# Reading a nanobody interface on a Bacteroidia cofactor biosynthesis protein

An arginine on a loop of the target is the landmark of this site, touched by both CDR1 and CDR2 of the starting nanobody. The target is a dinitrogenase iron-molybdenum cofactor biosynthesis domain-containing protein from Bacteroidia, possibly just one domain of it. All structures and binding changes here are a computational model's predictions, not observations.

Target sequence: MKVAIPSDDRVTITQRTGQSKGFMVYEVENNSVIYAEYRVNTQKEHDETEEHSHAQIIELLNDVDILLVAAIGKYMKKDIEQSNLKFQLVQGEKSLTQIIDNFIKSH

Starting nanobody (117 residues): EVQLVESGGGLVQPGGSLRLSCAASGGTFSYSVMGWFRQAPGKEREFVAAIDVSNGVTAYADSVKGRFTISADNSKNTAYLQMNSLKPEDTAVYYCAKLGLRRGYDWGQGTLVTVSS

Numbering is sequential along each chain, with no antibody scheme.

That arginine is the target's Arg10, which forms a salt bridge with binder Asp52, hydrogen-bonds to the backbone of binder Tyr31 and packs against binder Val33. In CDR3, residues 102–104 make backbone hydrogen bonds with the target strand at Ile34 and Ala36. Framework residues Phe37, Arg45 and Phe47 meet the target's helix around Thr97 and Asp101.

Each design edits the incumbent, meaning the best design so far, and is compared with it.

## 1. L99Y and R103I

For L99Y with R103I, predicted affinity is severely compromised. In the incumbent, Leu99 packs against target Ala36, and Arg103 pairs with the same residue through its backbone. The variant has no reliable pose. Tyrosine may be too bulky here, but the two edits cannot be separated.

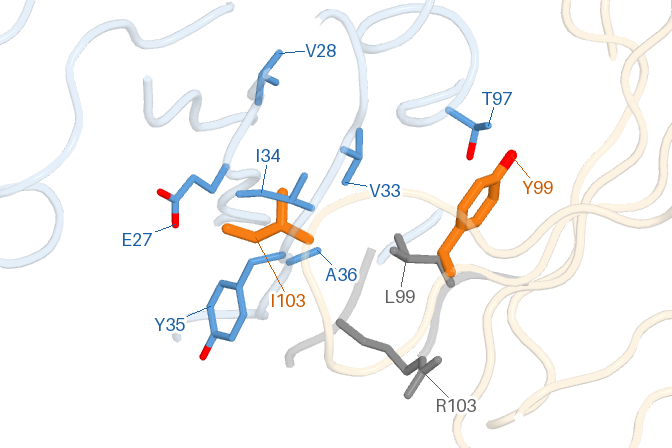
L99Y and R103I near target Ile34, Tyr35 and Ala36, with old side chains gray, new ones orange and target residues blue. In every panel, a dashed line is a polar contact in that particular model; the text goes by what most predictions agree on, which may be fewer bonds.

## 2. N55R and G104N

Should the binder carry N55R and G104N, its affinity is expected to fall sharply. Asn55 only grazes target Asp9, while Gly104 makes a backbone hydrogen bond to target Ile34. The model cannot place the variant confidently. Glycine fits spaces and backbone angles that other residues cannot, which may matter at 104.

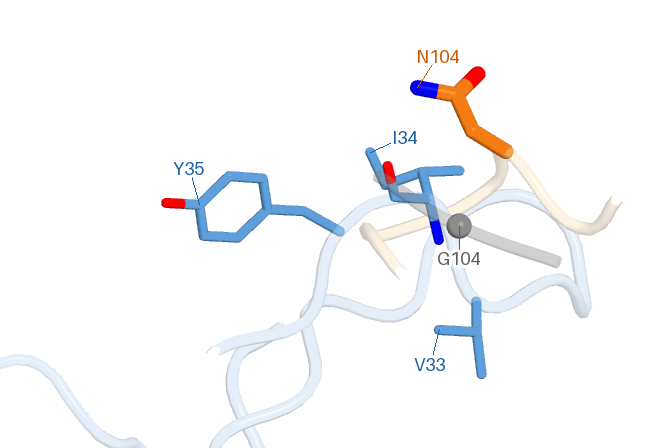
G104N beside target Val33, Ile34 and Tyr35.

## 3. Y31F and R103G

So here's the deal with Y31F plus R103G: modelled binding is far worse. Both original residues bond through their backbones, Tyr31 to target Arg10 and Arg103 to target Ala36. In principle those bonds could survive, yet no dependable pose emerges. The side chains may help shape their loops.

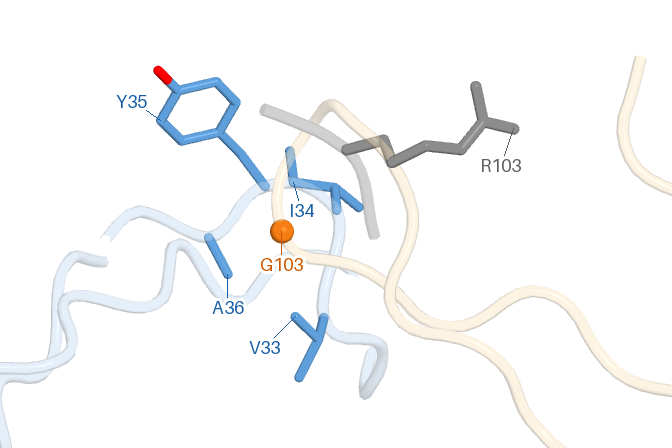
R103G along target Val33 to Ala36.

## 4. D52S, L101F and R102G

According to the prediction, the D52S, L101F, R102G variant binds better than the incumbent. Ser52 gives up the salt bridge to target Arg10 and merely brushes Asp9 and Val11. Phe101, like the leucine before it, makes only light contact with target Ala36. Gly102 loses the packing on target Tyr35 but keeps its backbone bond to Ala36.

Binder Asn55 also gains a hydrogen bond to the backbone of target Asp9. No single edit can take the credit, but in this combination the salt bridge appears dispensable. All three edits carry forward.

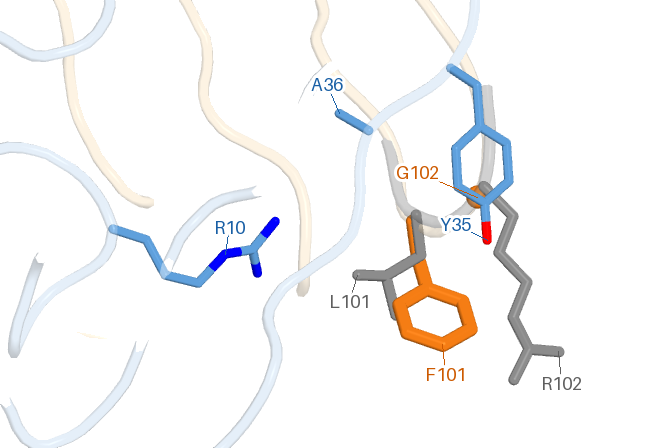
R102G and L101F with target Arg10, Tyr35 and Ala36.

## 5. V57T and R103L

After V57T and R103L, the binder is predicted to hold on far more loosely than the incumbent does. Thr57 packs on target Asp9 and Val11 just as valine did, and Leu103 keeps the backbone bond to Ala36. The contacts don't explain the drop.

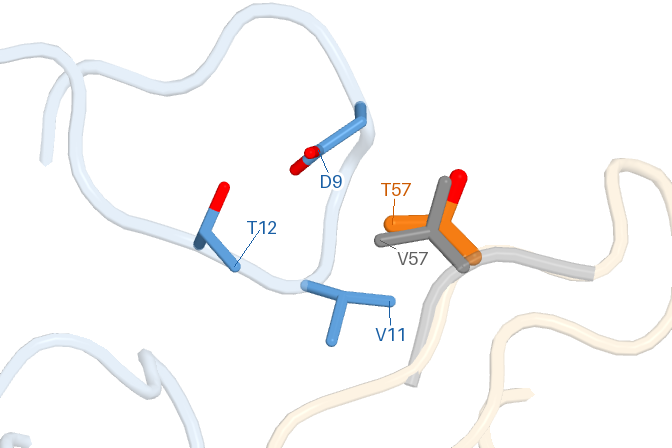
V57T against target Asp9, Val11 and Thr12.

## 6. N55Y and T58V

With N55Y and T58V, computed affinity suffers badly. The incumbent's Asn55 hydrogen-bonds to the backbone of target Asp9, and Thr58 sits lightly against Val11 and Thr12. No trustworthy pose is found for the variant. A large ring may not suit the turn at 55, though T58V could contribute.

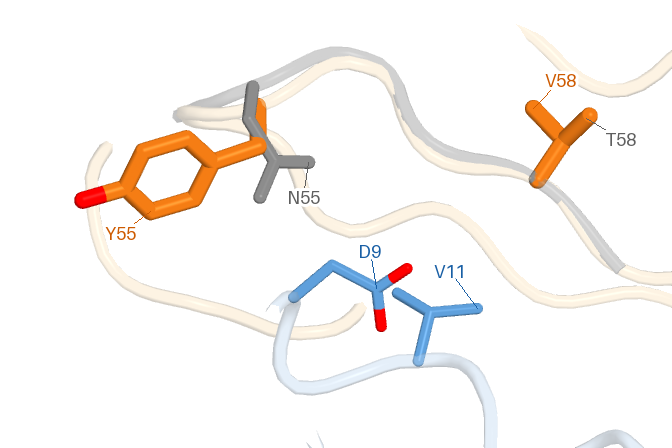
N55Y and T58V near target Asp9 and Val11.

## 7. Y31P and L99Y

Give the binder Y31P and L99Y, and its predicted affinity falls steeply. The model settles on no convincing pose. Proline restricts the backbone with which Tyr31 meets target Arg10, and tyrosine again adds bulk where Leu99 packs on Ala36. Either could be responsible.

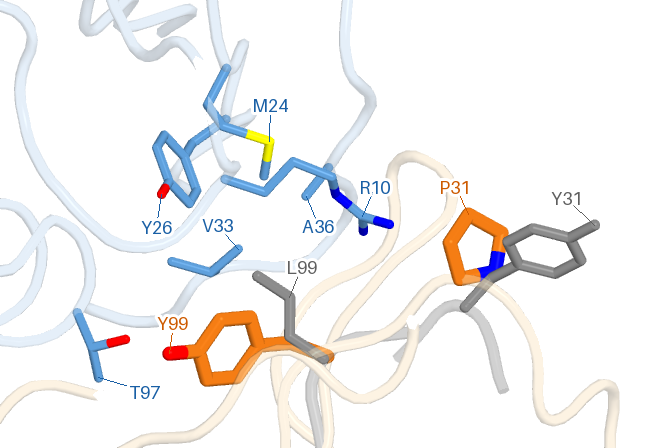
L99Y and Y31P with target Arg10, Met24, Tyr26 and Ala36.

## 8. A59K and G102S

The story with A59K plus G102S is much weaker modelled binding. Ala59 packs on target Ser95, Gly102 bonds to the backbone of Ala36, and the variant cannot be placed reliably. A long, positive lysine might crowd Ser95 or be repelled by nearby target Lys94, but that is only an inference.

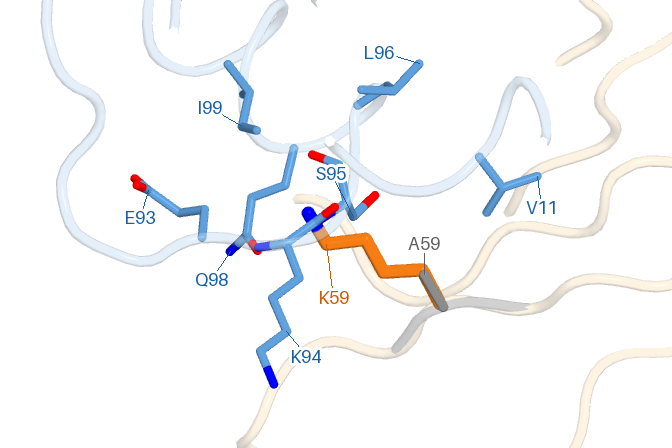
A59K near target Lys94, Ser95 and Gln98.

## 9. V57D, G104Q and Y105T

The model has the V57D, G104Q, Y105T variant binding far worse than the incumbent. Its pose is uncertain, and each edit is suspect. Aspartate puts a negative charge where Val57 packs on target Asp9 and Val11. Glutamine replaces the glycine paired with target Ile34. Threonine removes the ring of Tyr105, a residue that both packs on target Val33 and bonds to its backbone.

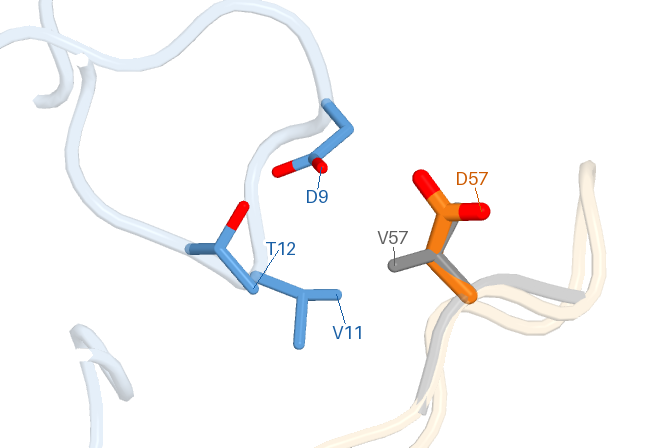
V57D beside target Asp9, Val11 and Thr12.

## 10. L99Q and Y105L

After L99Q and Y105L, the binder's predicted grip is looser than the incumbent's. Leu105 keeps both the packing and the backbone bond at target Val33. Gln99, however, trades packing on Ala36 for glancing contacts with target Met24, Tyr26, Val33 and Ala36. A polar amide probably suits this hydrophobic patch poorly.

Elsewhere, binder Val33 gains packing on target Val11, but Phe47 loses target Thr97 and Asn55 loses its bond to Asp9. Binder Lys65 also comes close to the like-charged target Lys94.

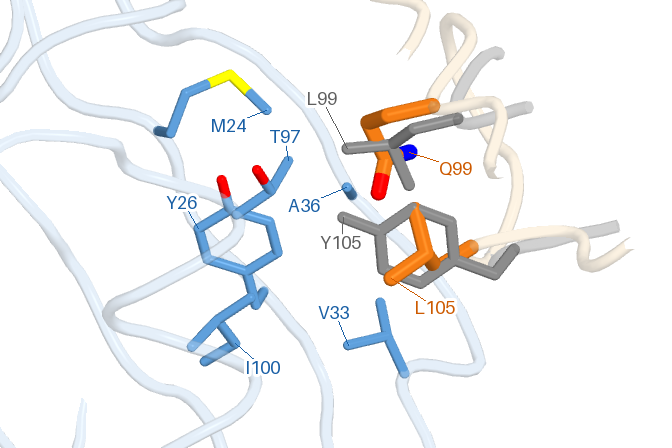
L99Q and Y105L among target Met24, Tyr26, Val33 and Ala36.

## 11. L99M and G102E

For L99M with G102E, predicted affinity is reduced. Met99 packs on target Thr97 instead of Ala36. Glu102 keeps the backbone bond to Ala36 and adds packing on Tyr35, while binder Val33 picks up target Val11.

Against that, Asn55 loses its bond to target Asp9, and Tyr105 its backbone bond to target Val33. Leucine's branched shape may seat CDR3 better, although the glutamate could equally be at fault.

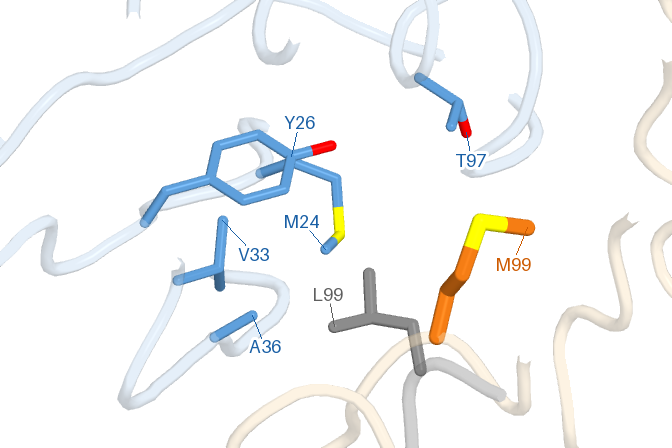
L99M with target Tyr26, Ala36 and Thr97.

## 12. I51L and G102S

Should the binder carry I51L and G102S, expect a large fall in affinity. Ile51 only skims target Val11, Gly102 pairs with Ala36, and the variant has no well-defined pose. Serine at 102 has now appeared in two heavy losses, both with another edit. Size alone is an unlikely reason, since arginine and glutamate both keep the backbone bond.

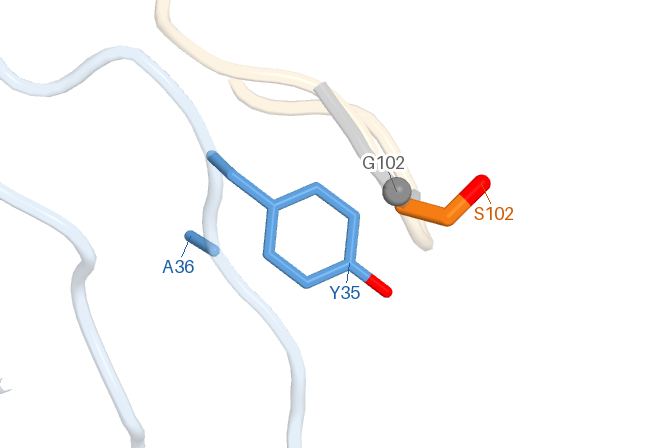
G102S beside target Tyr35 and Ala36.

## 13. Y31S, V33I and S52T

Here's how Y31S, V33I and S52T come out: predicted binding is far worse. In the incumbent, Tyr31 bonds to target Arg10, binder Val33 lightly touches Arg10 and Thr97, and Ser52 brushes Asp9 and Val11. The variant gives no reliable pose. Losing a ring while adding two methyl groups may upset the fit around the target's loop.

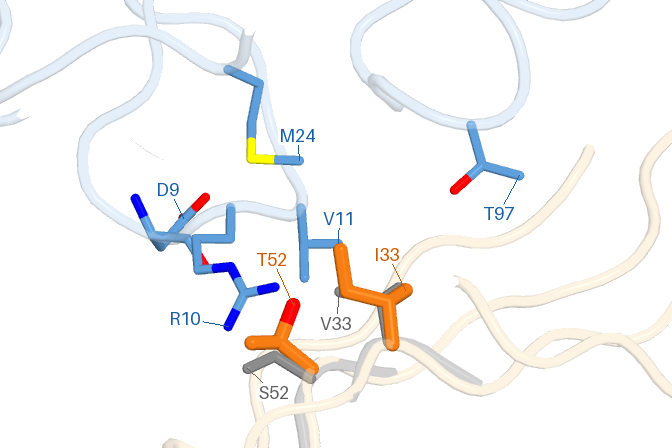
V33I and S52T near target Asp9, Arg10, Val11 and Thr97.

## 14. V57S and G104I

By the prediction, the V57S, G104I variant binds much worse than the incumbent, and its placement is uncertain. Serine offers less surface than Val57 for packing on target Asp9 and Val11. Isoleucine puts a branched side chain where Gly104 pairs with target Ile34. Three different replacements of that glycine have now fared badly, though none alone.

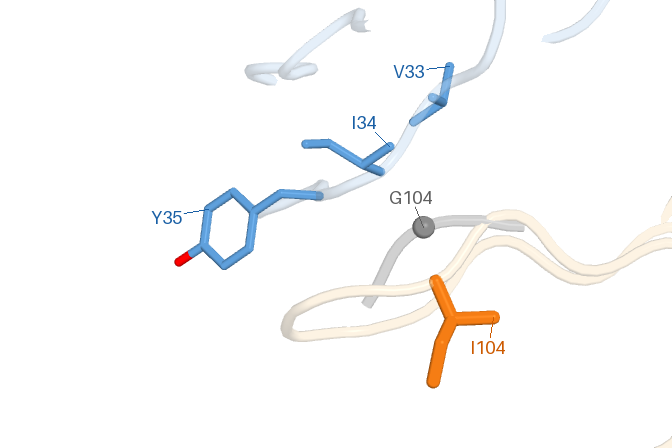
G104I along target Val33, Ile34 and Tyr35.

## 15. N55D and F101M

After N55D and F101M, the binder is predicted to hold on more tightly than the incumbent does. Phe101 only grazed target Ala36, whereas Met101 packs on Met24 and Glu37. Binder Leu99 also gains packing on target Tyr26. A flexible, unbranched side chain plausibly settles onto this strand surface more easily than a ring.

Asp55 loses the bond to the backbone of target Asp9 and touches Asp9 and Arg10 only lightly. Its charge might complement Arg10, but no salt bridge appears. The pair carries forward together.

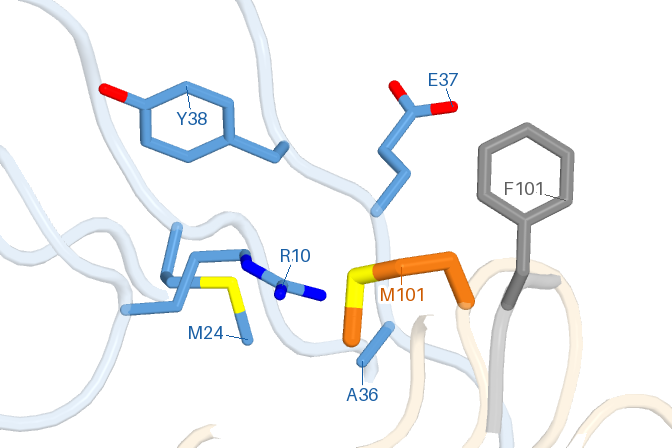
F101M with target Met24, Ala36 and Glu37.

## 16. V57T and M101F

With V57T and M101F, computed affinity is heavily compromised. Thr57 still packs on target Asp9 and Val11. Phe101 keeps Met24 and Glu37 and even adds Arg10, but binder Leu99 loses target Tyr26.

That modest change hardly explains so large a drop. V57T also featured in design 5, so burying a hydroxyl in place of a methyl may cost more than the contacts suggest.

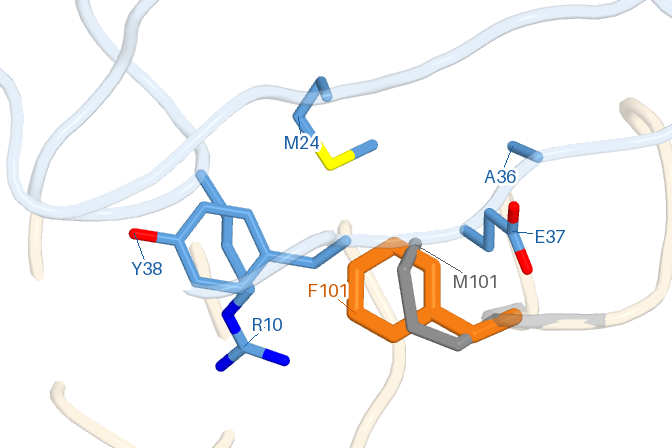
M101F among target Arg10, Met24 and Glu37.

## 17. S54A and R103L

If the binder takes S54A and R103L, its affinity is predicted to plunge. Ser54 hydrogen-bonds to target Arg10 in the incumbent, while alanine has no hydroxyl and makes no lasting contact. Leu103 loses the backbone bond to Ala36 and only skims Ile34 to Ala36. Binder Val57 also loses its packing on target Val11. Weakening the loop and strand contacts together probably accounts for the result.

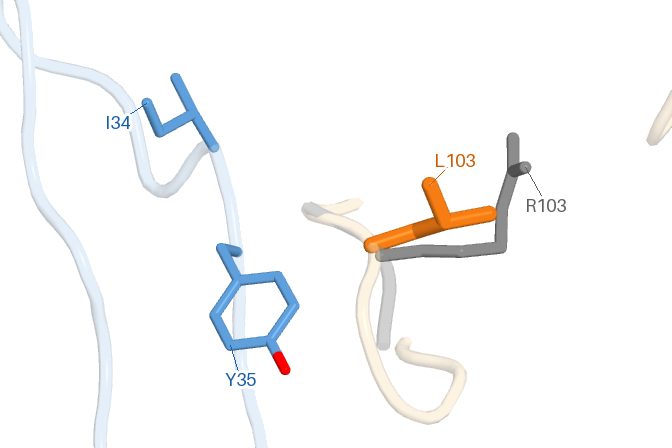
R103L beside target Ile34 and Tyr35.

## 18. D55L, T58Y and R103L

The deal with D55L, T58Y and R103L is far weaker predicted binding. Asp55 and Thr58 rest lightly on the target's loop from Asp9 to Thr12, and both become larger and more hydrophobic. Arg103, paired with target Ala36, is replaced again. With no dependable pose, the loss cannot be traced to a particular contact.

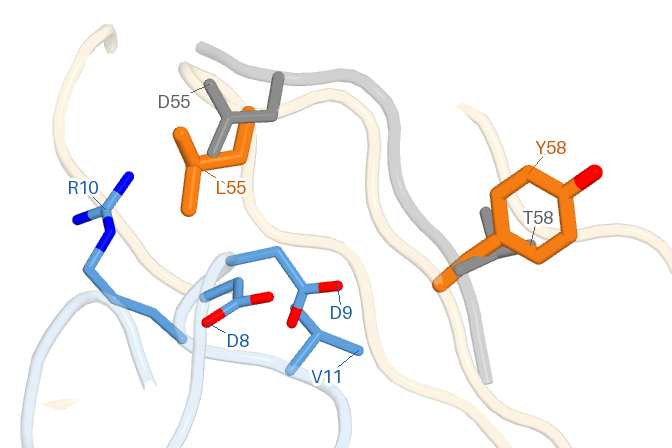
D55L and T58Y near target Asp8, Asp9, Arg10 and Val11.

## 19. Y31W, M101F and Y105V

According to the prediction, the Y31W, M101F, Y105V variant binds far worse than the incumbent. The pose shifts. Trp31 loses the bond to target Arg10 and finds no steady partner, and Phe101 packs on Ala36 instead of Met24 and Glu37. Val105 leaves target Val33 for Thr97 and Asp101.

Binder Val33 loses Arg10, Phe37 slides from target Thr97 and Asp101 to Ser95 and Gln98, and Phe47 picks up target Thr12. The new packing apparently cannot make up for the lost loop and strand contacts.

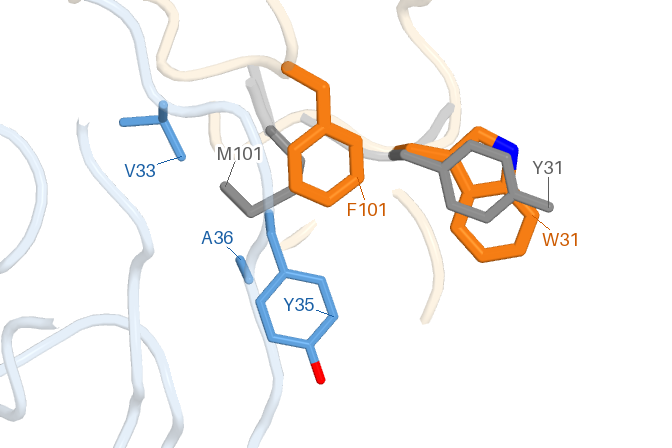
M101F and Y31W with target Val33, Tyr35 and Ala36.

## The overall best design

Design 15 is the best, with a confident modelled interface and far better predicted binding than the start. Its net edits are D52S, N55D, L101M and R102G.

Final sequence: EVQLVESGGGLVQPGGSLRLSCAASGGTFSYSVMGWFRQAPGKEREFVAAISVSDGVTAYADSVKGRFTISADNSKNTAYLQMNSLKPEDTAVYYCAKLGMGRGYDWGQGTLVTVSS

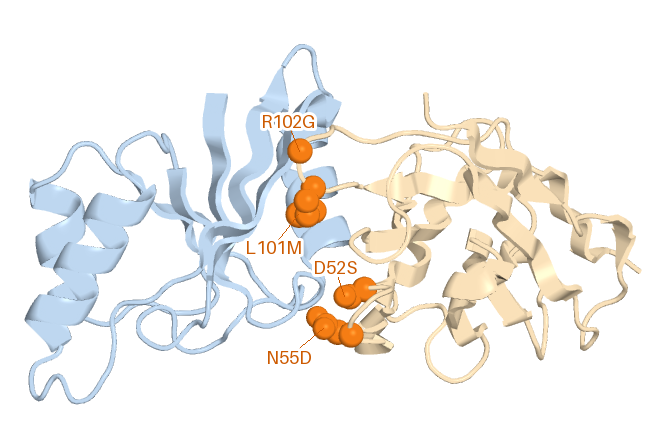
The final complex, target pale blue and binder pale orange, with side chains that differ from the start as orange spheres.

## What this target wants from a binder

Edits always came in groups, so each positional preference is an inference.

Along the target strand from Val33 to Ala36, the predictions favor continuous backbone pairing with binder Gly102, Arg103, Gly104 and Tyr105. Every design replacing Arg103 or Gly104 is predicted to be far worse, even though both bond through their backbones. Next to that pairing, the model prefers nonaromatic hydrophobic side chains: Leu99 on target Tyr26 and Ala36, and Met101 on Met24 and Glu37.

Around target Arg10, the predictions favor small polar residues in CDR2. In the final model, Ser52 and Ser54 both hydrogen-bond to Arg10, with Asp55 alongside. Tyr31 adds its backbone bond, binder Val33 packs on Arg10 and Val11, and Val57 covers Asp9 and Val11.

At the target's helix, the best model keeps Phe37 on Thr97 and Asp101, Phe47 on Ser95, Thr97 and Gln98, and Arg45 salt-bridged to Asp101. These framework residues were never edited. Little Ala59 rests on target Ser95.

The predictions argue against large residues at binder positions 55 and 59, polar ones at 57, tyrosine or glutamine at 99, serine at 102, and replacing Tyr31, Arg103 or Gly104.